# Shaping a minibinder against an SCP domain

A histidine on a loop of the target, an SCP domain-containing protein from Actinomycetes, both packs against a strand of the starting minibinder and hydrogen-bonds to its backbone. All structures and binding effects described here are computed, not measured.

Target sequence: MTTKVSTQSPPSTDEQIVEEVLAHINAARKAEGLAALQLDDDLSRASALHNKLMINGCGLSHQCSGEGDIGKRFSAQGVRWSSAGENIGFGSSGSSAAAMIKAANGLTDSMLAETPPNDGHRKNLLSKGFTRIGLSIVRDSKGVTWMTQDFVG

Starting binder: NITIELTEDDFGEDEDEDEDEAFARRQQAVARMLMRLFEEAMRRRREAGEDDEEFAGRAPYFSAQIRGGEASYTIFDPRTRLAITFRLLRPQ

Predicted structure:
């Protein structure tokens, strides 16, 4: 008779990365006296679809060929909204979850460090009018980590 | 930090485009330029023999935002903290 010890794999790497990146964003909001953004699964699906288009040839653009603007993209996933914003970015990273989190948080920190008049990313991240966020962080086959941050209020 | 303001004259015109279509095309043009700059950086990495961790420690970040119909694009060097921002301006 053999005794079997069951071990569980950790949660999905993608879930771990999104959780850590969301926590980083919400810590910055808390430091500014703002309410936390709630992760919205439908909005995150819009973020993931756009990341895929950017990775597959569109490049760093808020509107790829064959899709509508951010408002139409969010509505297509069933998201209801009164206001909308988007930050997108990429940077190279190693392949581990920790390396991808570091790249995504580095991008977010560069956005948070902005000063007027070039503070559009910071304004999105620290907007009082936004209440929900969608996130997608994906490393492509070339070692580039892409992040889409989608905001609605 | 450096700001470069891009106007309608920097992209040319399509007589049949409305303002929203022209703005989308200008965004795509900036996206292509940034991807060419990034591809050059990746080529230099290959020539230097850097691995992913070495390059990630020195490579610039590329970002863009859209908020209320305004867009800008930023190249950020994490070592020097220098940012170059390209703002897409609506016609005057």
């Amino acid at each position: 008779m053999t005794t079997k010890v069951s071990t569980q794999s950790p949660p999905s790497t993608d879930e771990q990365i999104v959780e850590e990146v969301l926590a980083h964003i919400n810590a910055a909001r808390k430091a500014e006296g703002l309410a936390a953004l709630q992760l919205d699964d439908d909005l995150s699906r819009a973020s993931a679809l756009h990341n895929k288009l950017m990775i597959n040839g569109c490049g760093l653009s808020h509107q790829c060929s064959g899709e509508g603007d951010i408002g139409k993209r969010f509505s297509a996933q069933g998201v209801r909204w009164s206001s909308a914003g988007e930050n997108i970015g990429f940077g190279s990273s190693g392949s581990s979850a920790a390396a991808m989190i570091k790249a995504a948080n580095g991008l977010t920190d560069s956005m948070l460090a902005e000063t007027p008049p070039n503070d559009g990313h910071r304004k999105n991240l620290l907007s009082k009018g936004f209440t929900r966020i969608g996130l997608s962080i994906v490393r492509d086959s070339k070692g580039v980590t892409w992040m889409t941050q989608d905001f609605v209020g | 930090n450096i700001t470069i303001e891009l106007t309608e004259d920097d992209f040319g015109e399509d007589e049949d485009e409305d303002e929203d279509e022209a703005f989308a095309r200008r965004q795509q043009a900036v996206a292509r330029m940034l991807m060419r700059l990034f591809e050059e950086a990746m080529r230099r990495r290959r020539e230097a023999g850097e691995d992913d961790e070495e390059f990630a420690g020195r490579a610039p970040y590329f970002s863009a935002q859209i908020r209320g119909g305004e867009a800008s694009y930023t190249i950020f060097d994490p070592r020097t903290r220098l940012a170059i921002t390209f703002r897409l301006l609506r016609p005057q």

That histidine is target His62. Beside it, binder strand 2 pairs with target Glu86, Ile88 and Phe90, while binder helix 1 lies over the loop. Each trial mutates the reference, meaning the best design so far.

## Helix 1 and the start of strand 2

Trial 1, Ala31→Leu + Phe62→Lys + Arg87→Leu, gives a far poorer predicted binder. In the reference, binder Ala31 rests against target Leu60 and Ser61, and binder Phe62 against target Phe90. Crowding the first site or charging the second could be costly, but the variant cannot be placed reliably, so the cause is uncertain.

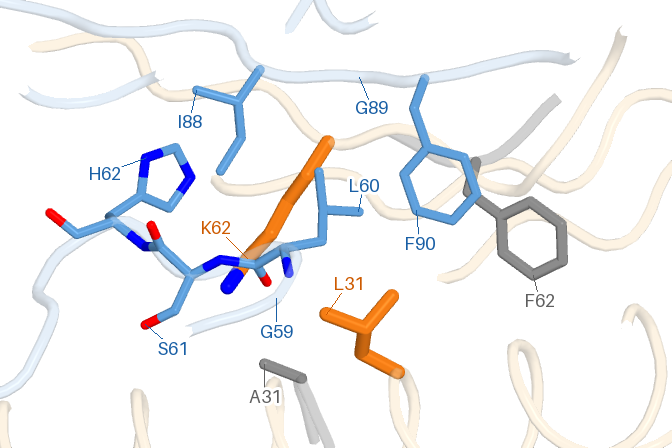
Phe62→Lys and Ala31→Leu, overlaid on the reference pose near target Leu60, Ser61 and Phe90, with old side chains gray, new ones orange and target residues blue. The close-ups each come from a single predicted structure, whose polar contacts are dashed; some don't hold up in repeat predictions, and the text doesn't count them.

Trial 2, Gln27→Ala + Phe62→Met + Thr74→Val, comes out behind in the prediction. Methionine keeps the backbone pairing and packing with target Phe90, though it offers no aromatic face. Binder positions 27 and 74 lose their faint contacts, and binder Ile66 loses its hold on target Glu86. No single mutation can be blamed.

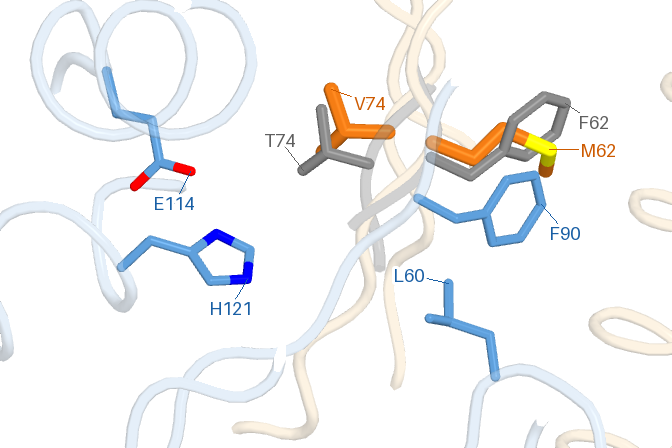
Phe62→Met and Thr74→Val, with target Leu60, Phe90, Glu114 and His121.

Trial 3, Ala24→Leu + Tyr61→Gln, finishes about level in the prediction and is not kept. The longer Leu24 settles against target Gln63. Binder Gln61 gives up tyrosine's contact with target Gly106, retains Leu107 and hydrogen-bonds to Ser110, perhaps an even exchange.

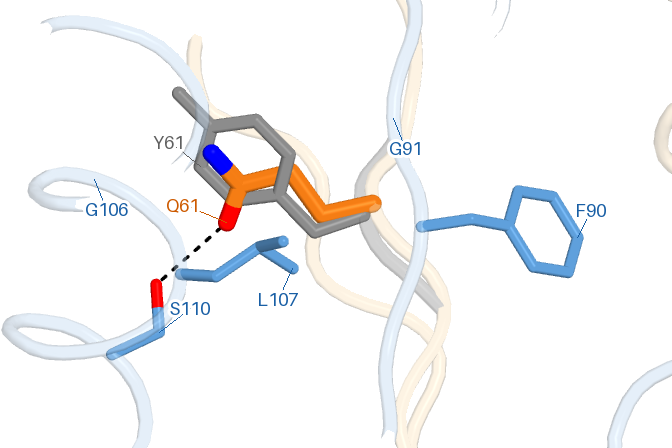
Tyr61→Gln beside target Gly106, Leu107 and Ser110.

Trial 4, Ala24→Leu + Asp52→Gly + Tyr61→Gln, is a better predicted binder and becomes the reference. Only Asp52→Gly separates it from trial 3, so that mutation makes the difference in this background. Binder Asp52's salt bridge to target Arg139 disappears, but binder Glu53 takes it over and also meets target Gly94. Glycine may let the loop flex and position its neighbor more favorably.

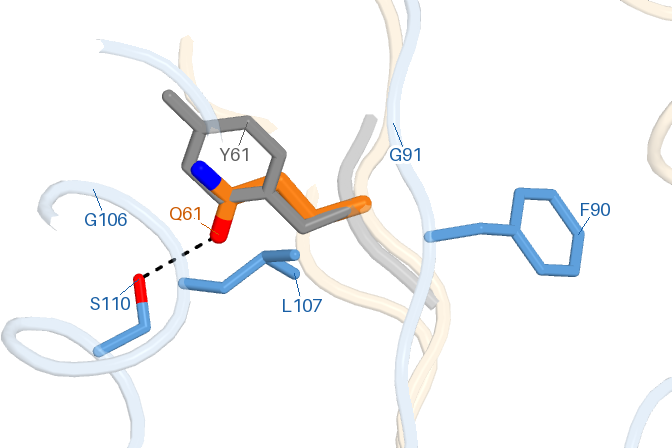
Tyr61→Gln, with target Phe90, Leu107 and Ser110.

## Strand 2 and its neighbors around the histidines

Trial 5, Leu34→Asn + Phe38→Leu + Arg67→Lys, comes out far behind in the prediction. In the reference, binder Phe38 covers target Phe90 and Val144, and binder Arg67 hydrogen-bonds to target Asn124 and the Lys123 backbone. A less hydrophobic helix face or the loss of arginine's branched tip might matter, but there is no dependable model of this complex to decide.

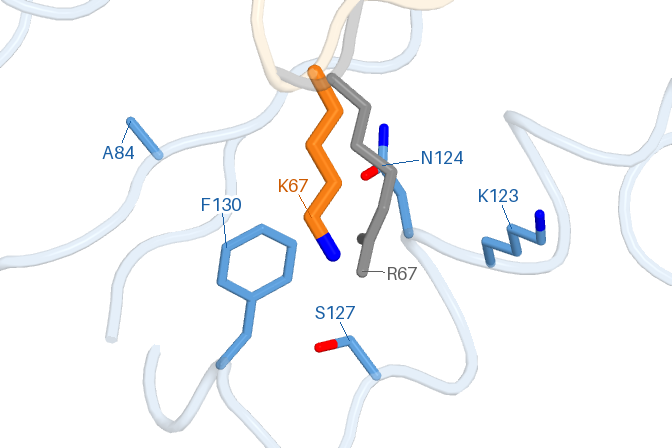
Arg67→Lys near target Lys123, Asn124 and Ser127.

Trial 6, Ile66→Ser, yields a much poorer predicted binder. Isoleucine fits among target His62, Ile70 and Glu86. Serine still pairs with the Glu86 backbone but packs only against His62, and the backbone bond to target Asn124 is lost. Strand pairing alone seems insufficient without a nonpolar side chain filling this space.

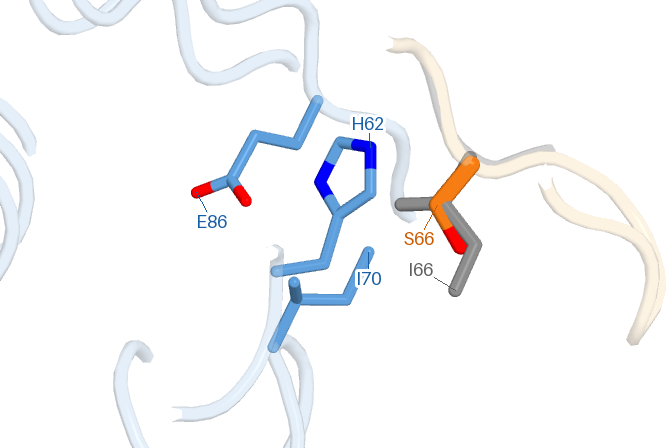
Ile66→Ser among target His62, Ile70 and Glu86.

Trial 7, Gln65→Asn, comes out ahead in the prediction and is carried forward. Asparagine preserves the backbone bonds to target His62 and His121 and the packing against Gly120 and His121. Shorter by one methylene, it also places its amide within hydrogen-bonding reach of His121, a likely source of the gain. Elsewhere, binder Arg45 gains a bond to target Ser92.

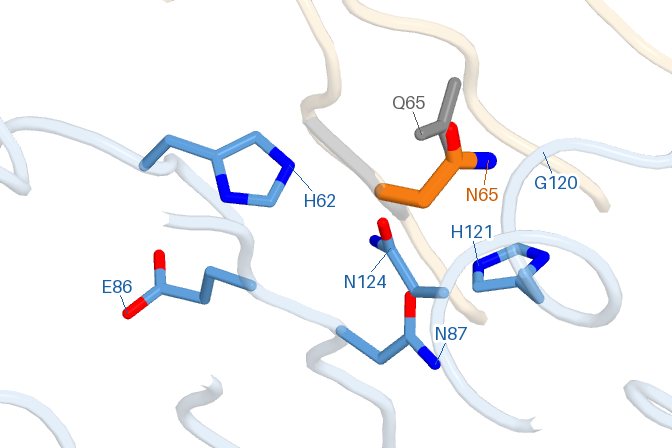
Gln65→Asn, with target His62, Gly120 and His121.

Trial 8, Ser63→Leu + Leu82→Glu, produces a better predicted binder, and both mutations join the reference. Binder Ser63 only grazes the target, whereas leucine nestles against target Leu107, Met111 and His121. Covering this largely nonpolar patch is the likelier explanation, since binder position 82 has no lasting contact in either form, but the mutations are not tested separately.

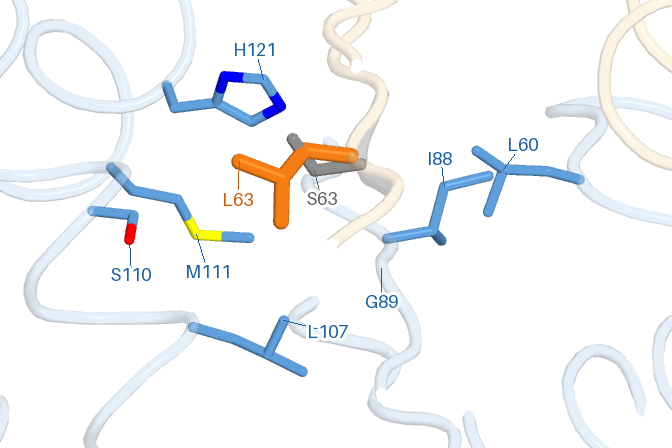
Ser63→Leu facing target Leu107, Met111 and His121.

With Asn65→Gly, trial 9 falls far behind in the prediction. The backbone bonds to target His62 and His121 survive, but the side-chain bond to His121 and the packing against Gly120 and His121 vanish. Glycine's flexibility may also loosen the strand.

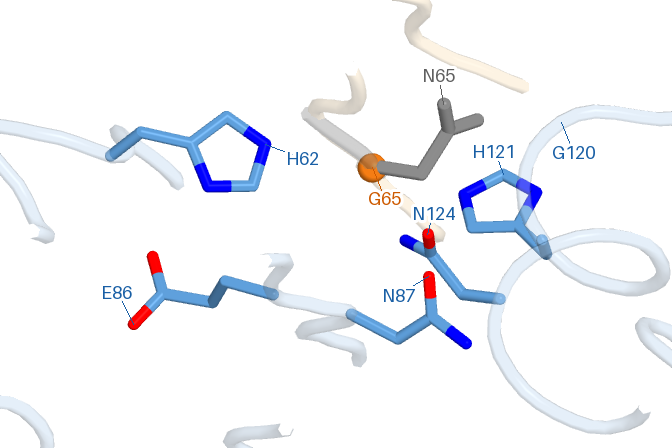
Asn65→Gly near target His62, Gly120 and His121.

Trial 10, Gln61→Leu + Tyr73→Leu, is a far poorer predicted binder. Binder Leu61 still touches target Leu107 but cannot hydrogen-bond to Ser110 through its side chain. Binder Tyr73 hardly reaches the target, so its replacement may act through the binder's own fold. Either mutation could contribute.

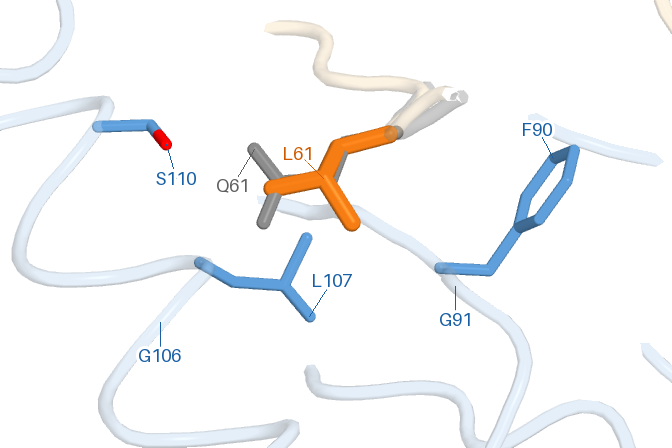
Gln61→Leu beside target Leu107 and Ser110.

Trial 11, Gln27→His + Phe62→Met + Ile66→Asn, comes out far behind in the prediction. Binder Met62 maintains the contacts with target Phe90. Asn66, like the earlier serine, loses packing against target Ile70 and Glu86 and the backbone bond to Asn124. This again suggests that polar side chains suit the pocket poorly, although the other mutations may share the cost.

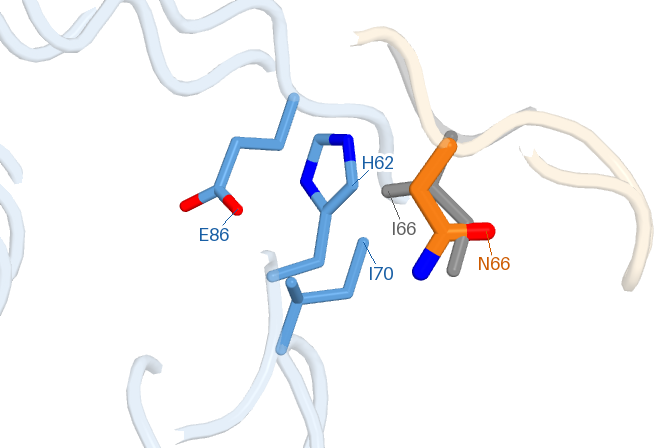
Ile66→Asn, with target His62, Ile70 and Glu86.

## Helix 1 and the flanking loops

Trial 12, Gln28→Arg + Tyr73→Leu, gives a much poorer predicted binder. Like the glutamine before it, Arg28 merely brushes the target loop around Ser65. Binder Leu73 gains packing against target Leu60, while binder Met35 leaves target Gly59 and the bonds to target Ser92 and Arg139 disappear. The local contacts do not explain so large a drop. Tyr73→Leu, shared with trial 10, is a suspect but is never isolated.

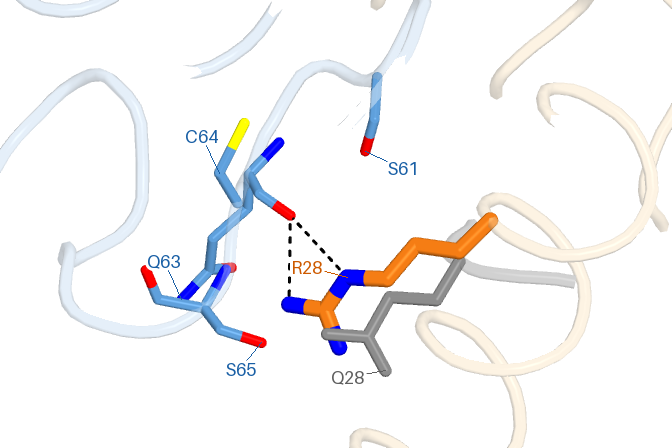
Gln28→Arg alongside target Ser61, Gln63 and Ser65.

Trial 13, Leu24→Tyr + Ala59→His, comes out ahead in the prediction and becomes the reference. Tyrosine lies against target Gln63 as leucine does, but offers a broader surface. Where alanine scarcely reaches target Ser92, His59 packs against it and hydrogen-bonds to it, replacing binder Arg45 as its partner. Either or both may help.

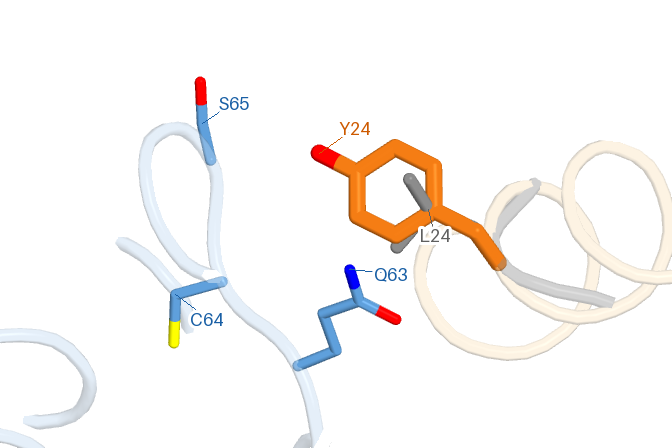
Leu24→Tyr beside target Gln63, Cys64 and Ser65.

## The middle of strand 2

Trial 14, Glu53→Asp + Leu63→Tyr, is about even in the prediction, so the reference stands. The shorter Asp53 keeps its contact with target Gly94 but loses the Arg139 salt bridge. Binder Tyr63 trades target Leu107 for Ser110 while retaining Met111 and His121. Both changes may be tolerated, or their effects may cancel.

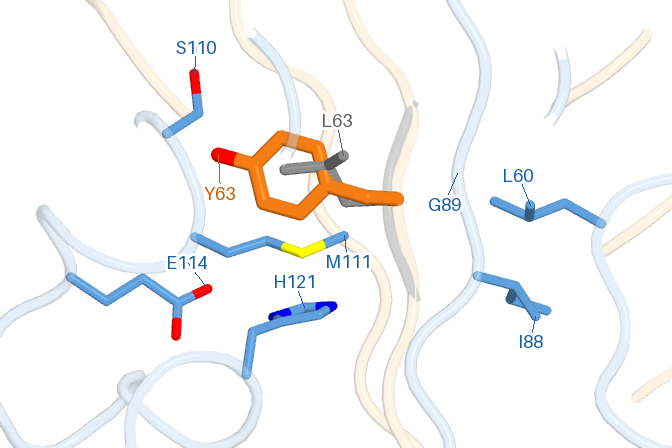
Leu63→Tyr near target Ser110, Met111 and His121.

Trial 15, Ala64→Pro + Arg67→Tyr, is a far poorer predicted binder. Proline retains alanine's contacts, including those with target Leu60, His62 and Ile88, but the backbone bonds from binder Asn65 to target His121 and from binder Ile66 to target His62 are lost, suggesting a distorted strand. Tyr67 rests against target Lys123 and Asn124 without arginine's hydrogen bonds, which may add to the cost.

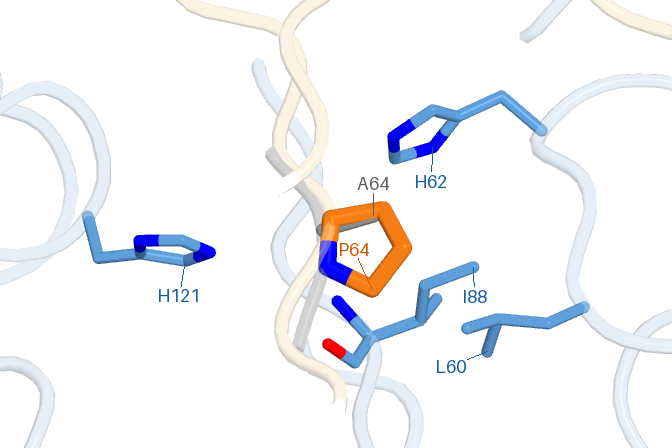
Ala64→Pro among target Leu60, His62, Ile88 and His121.

## The interface as a whole

The best design is that of trial 13, a far better predicted binder than the start. It carries Ala24→Tyr + Asp52→Gly + Ala59→His + Tyr61→Gln + Ser63→Leu + Gln65→Asn + Leu82→Glu.

Final binder: NITIELTEDDFGEDEDEDEDEAFYRRQQAVARMLMRLFEEAMRRRREAGEDGEEFAGRHPQFLANIRGGEASYTIFDPRTREAITFRLLRPQ

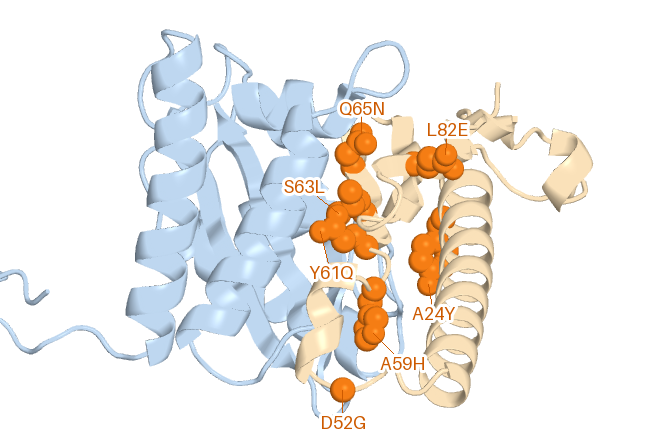
The final complex, with the target pale blue, the binder pale orange and side chains that differ from the start as orange spheres.

The predictions favor a binder strand that pairs with target Glu86, Ile88 and Phe90 and fills the spaces around them. The clearest preferences are a nonpolar isoleucine at binder position 66, reaching target Ile70, and a short amide at 65, bonding to target His121. Combined mutations give more tentative support to an aromatic residue at binder position 62, a bulky hydrophobic one at 63, alanine at 64 and arginine at 67.

Around the strand, the favored design covers target Phe90 with binder Met35 and Phe38, and target Gln63 with binder Tyr24. It offers polar partners to target Ser92 and Ser110, and places a flexible Gly52 before the Glu53 that meets target Arg139. The predictions disfavor small polar residues at binder position 66 and glycine at 65 and, less certainly, proline at 64 or replacement of Phe62 or Tyr73.